Interviewer: The target is an Hpt domain-containing protein from a Campylobacteraceae bacterium.

Target sequence: MKIDIESLAAKLGFENEEVAMLLEMFLETAHASMQALKVAIEMDDFDAIREHAHSIKGSAANLTLEPLYLAAKTLEEAAKAQQAIDYMQHYAQLEALISEISVPEVI

Starting nanobody, numbered sequentially along the chain: EVQLVESGGGLVQAGGSLRLSCVASGIDFDNNILAWYRQPPGNERDWVATIDNDLTRDADSVKGRFTVSRDNAKNTLYLQMNSLEPEDTATYYCWDFANRIWGQGTLVTVSS

In silico complex, binder last:
Amino acid sequence: MKIDIESLAAKLGFENEEVAMLLEMFLETAHASMQALKVAIEMDDFDAIREHAHSIKGSAANLTLEPLYLAAKTLEEAAKAQQAIDYMQHYAQLEALISEISVPEVI
Amino acid sequence: EVQLVESGGGLVQAGGSLRLSCVASGIDFDNNILAWYRQPPGNERDWVATIDNDLTRDADSVKGRFTVSRDNAKNTLYLQMNSLEPEDTATYYCWDFANRIWGQGTLVTVSS
């Protein structure tokens, strides 16, 4: 998903540089959670899938990243119920959404 | 309802330590990004520290002296303040990015 830094800053009530810092922190934690999520899926560990999907969902909520929040919530709920879905396909959807997020450089 | 309540402020001598707490009610901190801000007398609110899970970021003015932490089981955010300086005198506020709410603040006064 693509981020308009100025629109997000206005929504959150912060300066552009504060939002840029928050996005950098978000990407760092999201990448760590995505790595753990991938391992959990490969191991068929539903509790770990739920745990890491929950973390991504919470991080997305902090910044009002609705498409990412909904995708993570779907995965969390499926793992909590131990549903037989294509977890790796949902992982790829999360990865695609996160990969489009970039933090503008401040000169 | 949803509230953040800061506590632990007070008068302390320069070089001393304080631990601030921010307790949430009506919400669950769980995966929320949380921050401490401070407002020195007669000045605007300044960022102090932010925590996202295990990742922390600190303002340069407090780096090495302040440590932000959290205990999700107690729905509590902490700020450990060491080597306090008179310039640290301020009202300290906690902020929850997910719910976009401020606490009411706790006053810290550092005397020389």
């Amino acid at each position: 998903m693509k981020i308009d830094i100025e629109s997000l800053a206005a929504k959150l009530g912060f300066e552009n540089e504060e939002v840029a810092m928050l996005l950098e922190m978000f990407l760092e934690t999201a990448h760590a959670s995505m790595q753990a999520l991938k391992v959990a899926i490969e191991m068929d560990d539903f509790d770990a899938i739920r745990e890491h999907a929950h973390s991504i969902k919470g991080s997305a909520a902090n910044l009002t990243l609705e498409p990412l929040y909904l995708a993570a919530k779907t995965l969390e709920e499926a793992a909590k119920a131990q549903q037989a879905i294509d977890y790796m396909q949902h992982y790829a959807q999360l990865e695609a959404l996160i990969s489009e997020i970039s933090v503008p450089e401040v000169i | 309802e949803v509230q953040l309540v800061e506590s632990g402020g007070g008068l302390v001598q320069a070089g001393g330590s304080l631990r601030l707490s921010c307790v949430a009610s009506g919400i669950d901190f769980d995966n929320n990004i949380l921050a401490w801000y401070r407002q020195p007398p007669g000045n605007e609110r300044d960022w102090v520290a932010t925590i996202d899970n295990d990742l922390t970021r600190d303002a340069d003015s407090v780096k090495g002296r302040f440590t932000v932490s959290r205990d999700n089981a107690k729905n509590t955010l902490y700020l450990q303040m060491n080597s306090l300086e008179p310039e640290d005198t301020a009202t300290y506020y906690c902020w929850d990015f997910a719910n976009r709410i401020w606490g009411q603040g706790t006053l810290v006064t550092v005397s020389s």

Designer: All structures and outcomes here are predictions from modelled complexes, not measurements.

Interviewer: We begin with Arg57Ile in the nanobody's CDR2. What does the arginine do?

Designer: It rests against target Met25 and forms a salt bridge with target Glu28. With isoleucine, the modelled interaction gets weaker, so the starting design remains the parent. No dependable binding arrangement emerges, perhaps because the charge pairing is gone.

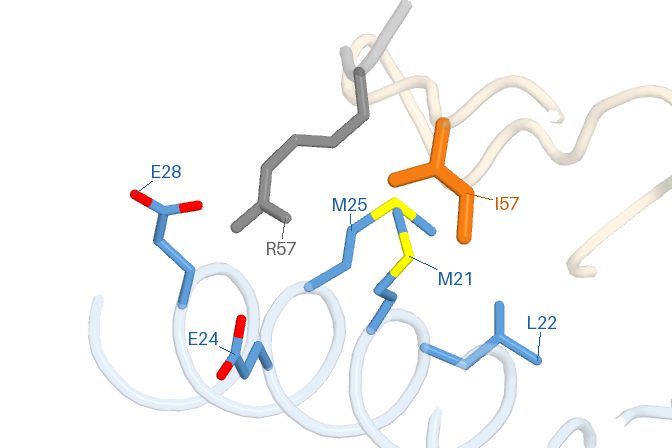
Arg57Ile near target Met25 and Glu28, with the old side chain gray, the new one orange and target residues blue. Throughout, dashed lines are the polar contacts of just the one model drawn; a bond that most other predictions lack is treated as absent in the text.

Interviewer: What about Asp30Asn, Asn32Trp, Leu55Asn and Phe97Asn together?

Designer: On the target, Asp30 hydrogen-bonds to His54, Asn32 grazes Asn62, Leu55 meets Met25 and Glu28, and Phe97 covers Phe14 and Leu22. The variant comes out behind in the prediction, its placement uncertain. Making two nonpolar contacts polar may hurt, but no substitution can be singled out.

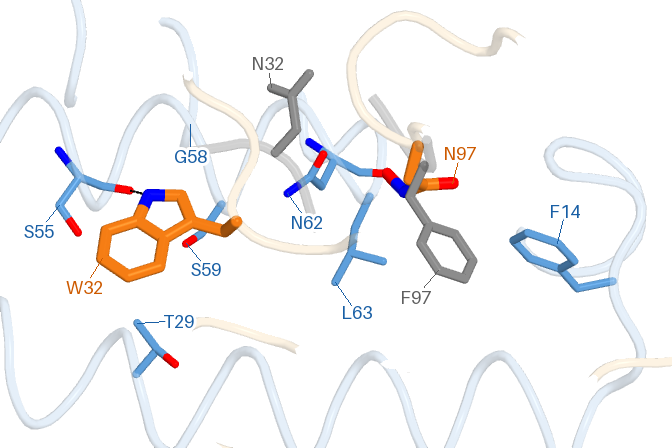
Phe97Asn and Asn32Trp, with target Phe14, Ser59 and Asn62.

Interviewer: And Asp30Ile, Leu55Trp, Phe97Leu and Arg100Lys?

Designer: The first three positions have the contacts just described, while Arg100, in CDR3, lies against target Leu12. The modelled interaction weakens. With no trustworthy geometry to inspect, the cause stays open.

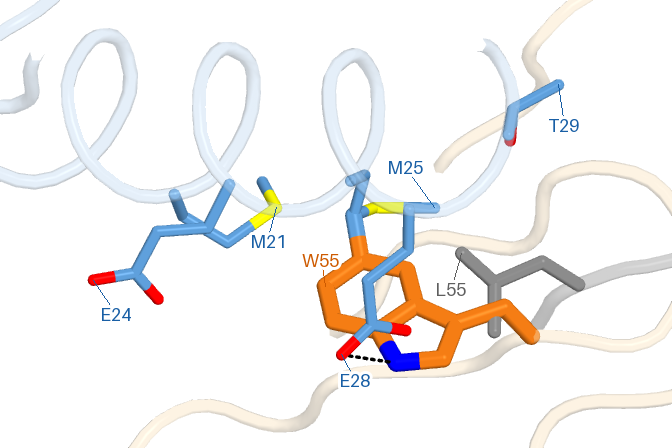
Leu55Trp beside target Met25, Glu28 and Thr29.

Interviewer: Asn32 in CDR1 only brushes target Asn62. How does Asn32Pro fare?

Designer: It falls behind in the prediction, and the complex is poorly defined. Proline restricts the backbone, which might disturb the neighbouring binder residues that grip target Asn62 in this parent.

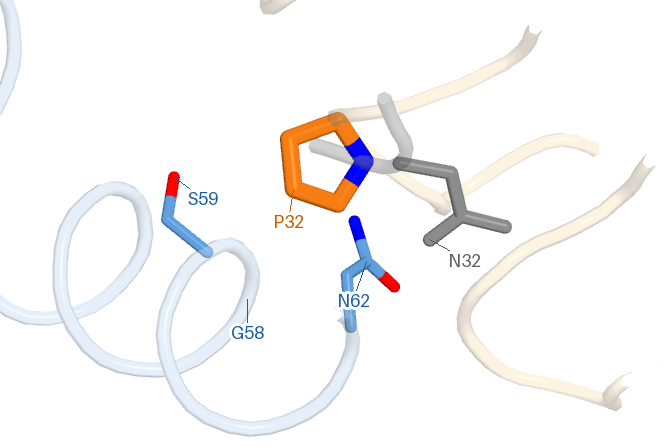
Asn32Pro near target Gly58, Ser59 and Asn62.

Interviewer: Arg57Met puts a long, neutral chain where arginine meets target Met25 and Glu28. What follows?

Designer: A weaker modelled interaction, with no reliable docking. Neither isoleucine nor methionine stands in for arginine, which suggests that its positive charge matters.

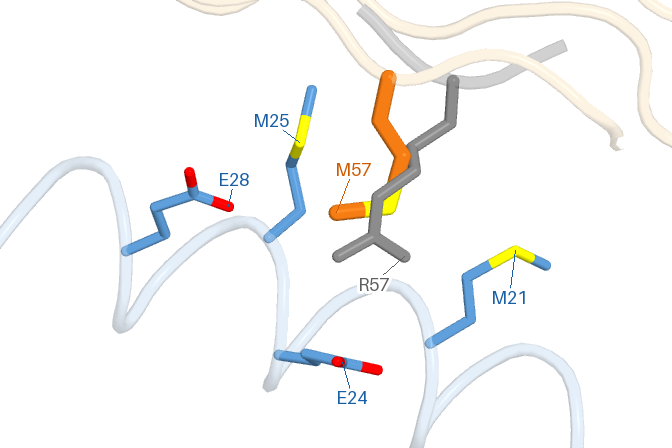
Arg57Met beside target Glu24, Met25 and Glu28.

Interviewer: Phe97Val shrinks the CDR3 side chain lying on target Phe14 and Leu22. What happens?

Designer: The prediction is about level, and the parent stays. Valine keeps target Phe14 but misses Leu22, and binder Asn31 slips off target Ser55. A small nonpolar group apparently suffices here.

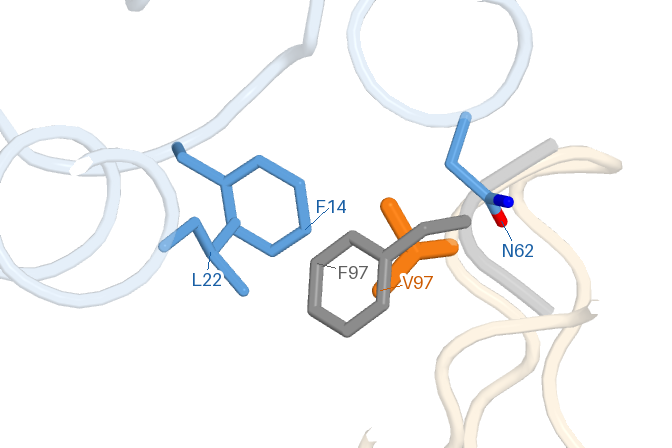
Phe97Val with target Phe14, Leu22 and Asn62.

Interviewer: Next come Ile33Thr, Thr50Val, Arg57Met and Phe97Gln.

Designer: Ile33 touches target Leu22 and Asn62, hydrogen-bonding to the latter through its backbone. Thr50 touches target Met25, and Arg57 and Phe97 sit as before. The set comes out behind in the prediction, without a convincing placement. Arg57Met is unfavorable alone and could account for that.

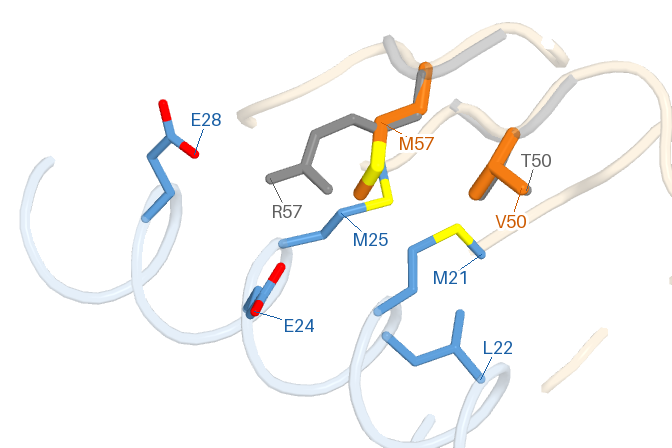
Arg57Met and Thr50Val, overlaid on the earlier design's pose, near target Met21, Met25 and Glu28.

Interviewer: Asn53 in CDR2 makes only glancing contact with target Ser59. What does Asn53Gln do?

Designer: The modelled interaction gets stronger, and this becomes the parent. Glutamine settles against target Thr29, probably because its extra methylene gives the same amide more reach.

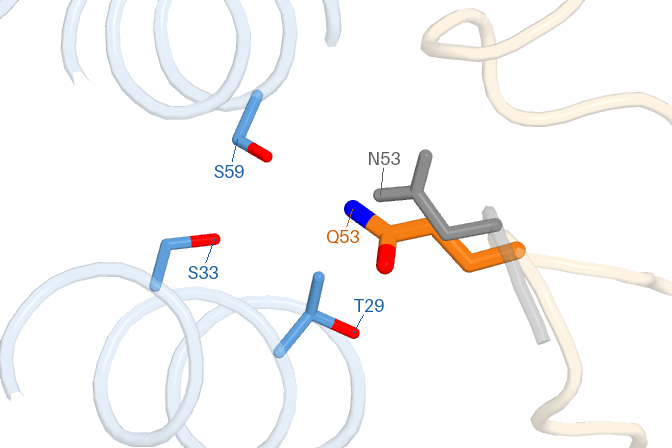
Asn53Gln with target Thr29, Ser33 and Ser59.

Interviewer: Then Asn31Asp, in CDR1?

Designer: Asn31 hydrogen-bonds to target His54 and, through its backbone, to target Asn62. Aspartate comes out behind in the prediction. It keeps both bonds and adds packing against the histidine, while binder Tyr37 loses target Phe14. That loss, or the cost of shielding a charge from water, may be responsible.

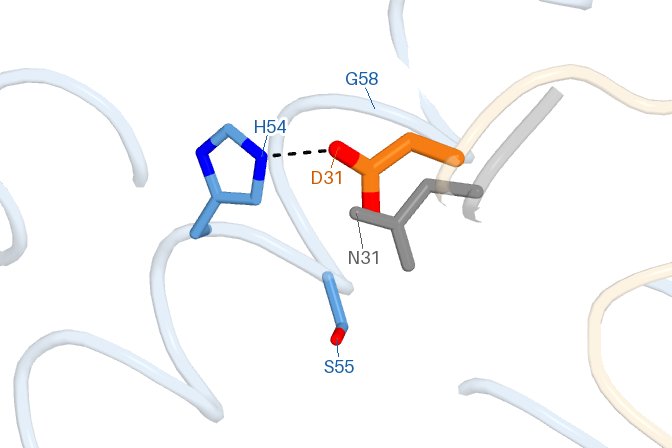
Asn31Asp near target His54, Ser55 and Gly58.

Interviewer: How about Phe97Ser, at the contact with target Phe14 and Leu22?

Designer: The modelled interaction is weaker and the binding arrangement unresolved. Since valine is tolerated, serine is probably too polar or too small for this greasy patch.

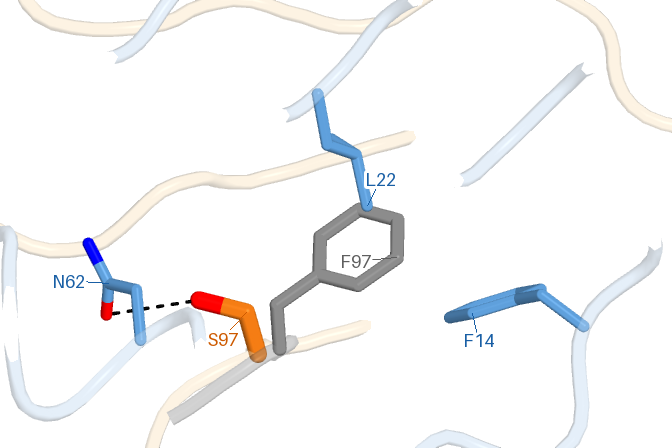
Phe97Ser facing target Phe14 and Leu22.

Interviewer: This step combines Asp52Trp, Leu55Ala, Asp58Tyr and Ala98Val.

Designer: Asp52 hydrogen-bonds to target Thr29, Leu55 lies on target Met25 and Glu28, Asp58 has no lasting contact, and Ala98 touches target Asn62. The modelled interaction gets much stronger, so all four carry forward.

Trp52 spreads across target Met25, Phe26, Ser59, Asn62 and Leu63. Ala55 and Val98 keep their predecessors' partners, and Tyr58 makes no steady contact. Binder Ile33 trades target Asn62 for Leu22, Thr50 gains target Met21, and Arg100 bonds to the backbone of target Leu12, while Asn31 loses its bond to target His54. A large ring covering a mostly nonpolar surface is the likeliest explanation, though this step doesn't isolate it.

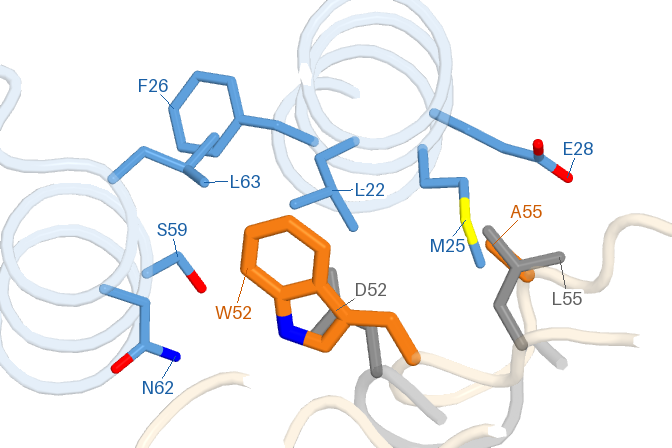
Asp52Trp and Leu55Ala, with target Met25, Phe26, Glu28 and Leu63.

Interviewer: What of Asn31His, Trp52Gln, Thr56Leu and Arg57Asn?

Designer: Asn31 has its backbone bond to target Asn62, Trp52 has that broad footprint, and Thr56 skims target Met25. Arg57 now lies along target Met21 and Met25 and pairs with Glu24 and Glu28. This variant lands far behind in the prediction. His31 and Leu56 change little, but Gln52 reaches only target Met25 and Asn57 forms neither salt bridge. Those losses plausibly share the blame.

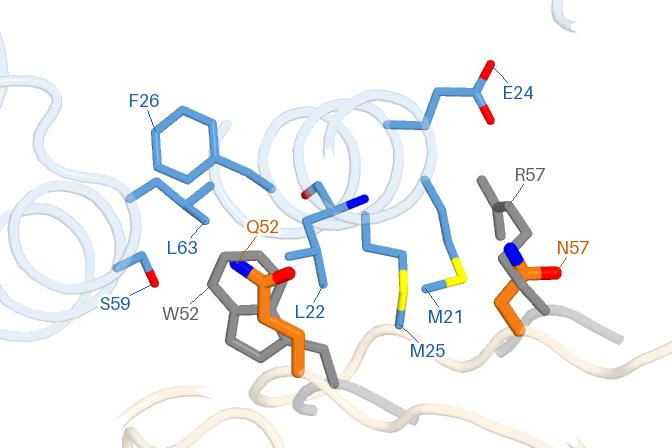
Trp52Gln and Arg57Asn near target Glu24, Met25 and Phe26.

Interviewer: Asn32Pro comes up again, on a parent where Asn32 has no stable target contact. What is the result?

Designer: This time it comes out ahead in the prediction and is kept. Proline makes no lasting contact either, but binder Asp30 gains a hydrogen bond to target His54, and Ile33 regains target Asn62 as Trp52 lets go of it. Stiffening CDR1 may suit the rearranged interface, so a substitution's value can depend on its background.

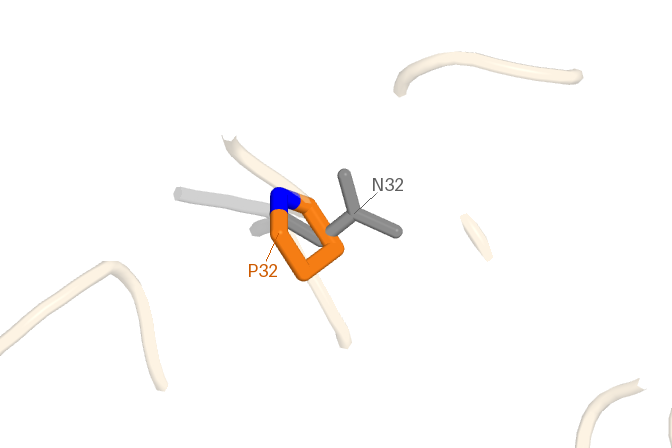
Asn32Pro, with no target residue close enough to be drawn.

Interviewer: Trp52 now touches target Leu22, Met25, Phe26, Ser59 and Leu63. And with Trp52Leu?

Designer: The modelled interaction gets weaker. Leucine retains only target Met25 and Phe26. Binder Ile33 picks up target Leu63 amid other shifts, but Arg57 loses target Glu24. This site seems to reward size as well as nonpolar character.

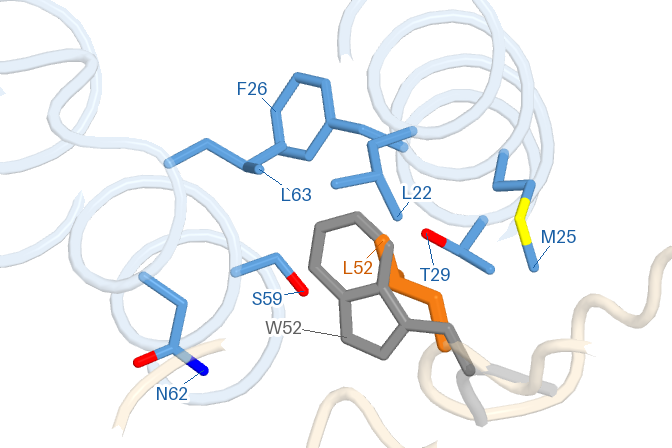
Trp52Leu among target Leu22, Met25, Phe26 and Leu63.

Interviewer: Thr50, in CDR2, sits against target Met21 and Met25. What does Thr50Lys bring?

Designer: A much weaker modelled interaction. Lysine keeps both methionines and even forms a salt bridge with target Glu18, but binder Arg57 loses target Glu24 and Phe97 loses target Met21. A long, charged chain probably crowds this nonpolar area, costing more than the bridge returns.

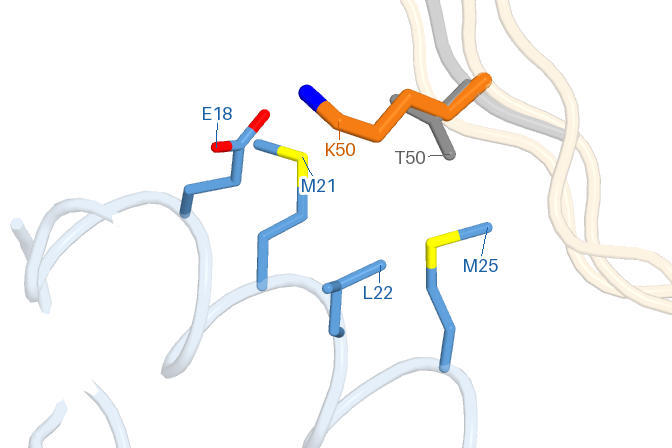
Thr50Lys with target Glu18, Met21 and Met25.

Interviewer: Now take Asp30Thr, Asn31Ser, Thr50Tyr and Phe97Tyr.

Designer: Asp30 bonds to target His54, and Asn31 to target Ser59 and Asn62. Thr50 meets the two methionines, and Phe97 spans target Phe14, Glu18, Met21 and Leu22. The prediction puts this set far behind. Thr30 and Ser31 lose steady contact, Tyr50 adds target Leu22, and Tyr97 keeps target Phe14 but turns toward Asn62. The lost CDR1 bonds and the bulk at binder position 50 are both suspects.

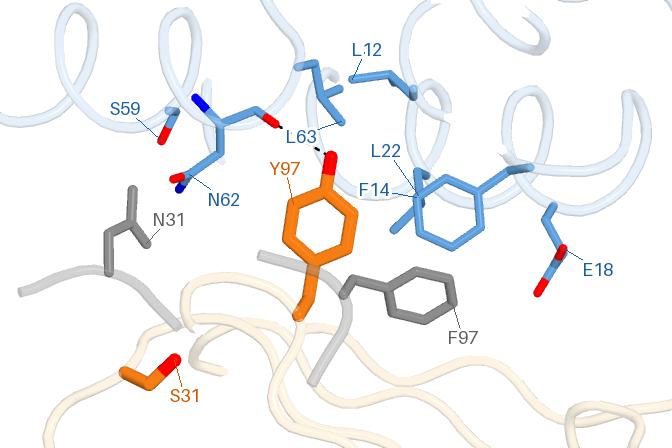
Phe97Tyr and Asn31Ser, with target Phe14, Ser59 and Asn62.

Interviewer: And Asp30Glu, Ile51Leu, Arg57Phe and Phe97Tyr?

Designer: Ile51 hardly reaches target Met25, Arg57 holds both target glutamates, and Asp30 and Phe97 are as just described. The modelled interaction gets far weaker. Glu30 keeps the bond to target His54, Leu51 has no steady contact, and Tyr97 covers only target Phe14 and Leu22. Phe57 touches target Met25 and Glu28 but cannot form salt bridges, a plausible cause given the earlier arginine replacements.

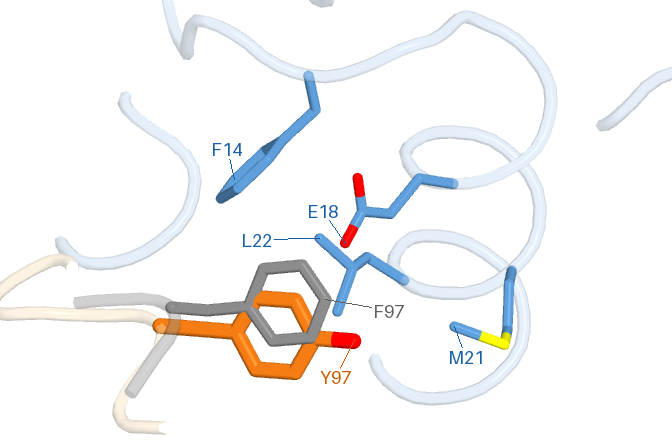
Phe97Tyr near target Phe14, Glu18, Met21 and Leu22.

Interviewer: What does Phe97Tyr do alone, where the ring spans target Phe14, Glu18, Met21 and Leu22?

Designer: The modelled interaction is essentially unchanged, and phenylalanine stays. Tyrosine gains a hydrogen bond to target Glu18 but gives up Met21, and binder Arg57 loses target Glu24. The trades seem to cancel, so tyrosine alone doesn't explain the previous two setbacks.

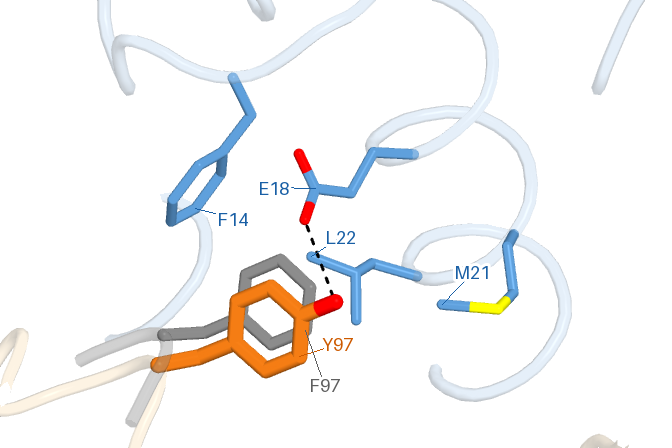
Phe97Tyr beside target Phe14, Glu18 and Leu22.

Interviewer: Trp95 in CDR3 only grazes target Phe14. How does Trp95Asp fare?

Designer: It comes out far behind in the prediction. Aspartate makes no steady contact, binder Tyr37 loses its hydrogen bond to target Glu18, and Phe97 loses target Glu18 and Met21. The tryptophan may brace those neighbours, and an acid could also repel the glutamate.

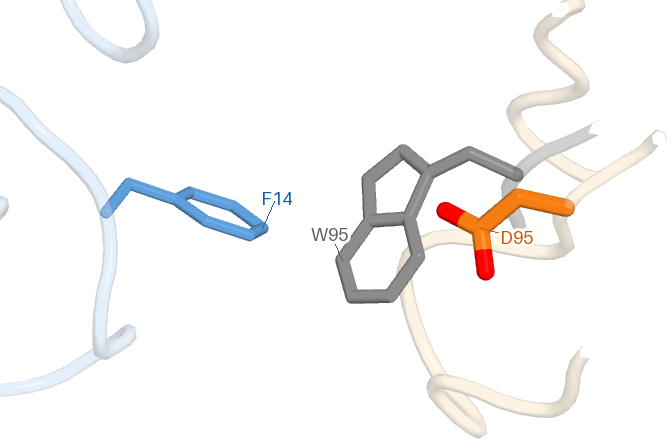
Trp95Asp near target Phe14.

Interviewer: Which design is best overall?

Designer: The parent carrying Asn32Pro, Asp52Trp, Asn53Gln, Leu55Ala, Asp58Tyr and Ala98Val. It finishes far ahead of the start in the prediction, with a confidently modelled interface.

Its sequence is: EVQLVESGGGLVQAGGSLRLSCVASGIDFDNPILAWYRQPPGNERDWVATIWQDATRYADSVKGRFTVSRDNAKNTLYLQMNSLEPEDTATYYCWDFVNRIWGQGTLVTVSS

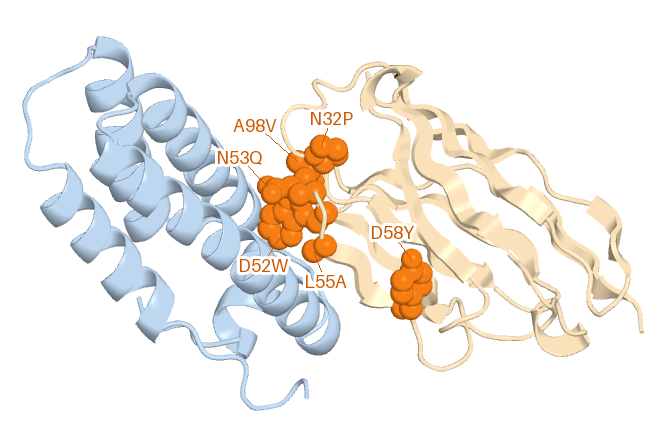
The whole final complex, with the target pale blue, the binder pale orange and side chains that differ from the start as orange spheres.

Interviewer: So what does this target want from a binder?

Designer: The predictions favor nonpolar cover for its helices, with polar contacts around the edges. Binder position 52 does best with a large aromatic over target Leu22, Met25, Phe26 and Leu63. Position 57 favors arginine, pairing with target Glu24 and Glu28. Position 97 needs nonpolar surface against target Phe14, with valine and tyrosine each matching phenylalanine in the parent where they appear. Position 50 suits compact threonine beside the target methionines, and Trp95 is worth keeping despite its slight contact.

At the edges, the predictions favor binder Asp30 bonding to target His54, Asn31 and Gln53 bonding to target Ser59, and Pro32 only in the later background. They disfavor a neutral residue at binder position 57, a smaller one at 52, lysine at 50, serine at 97, and aspartate at 31 or 95.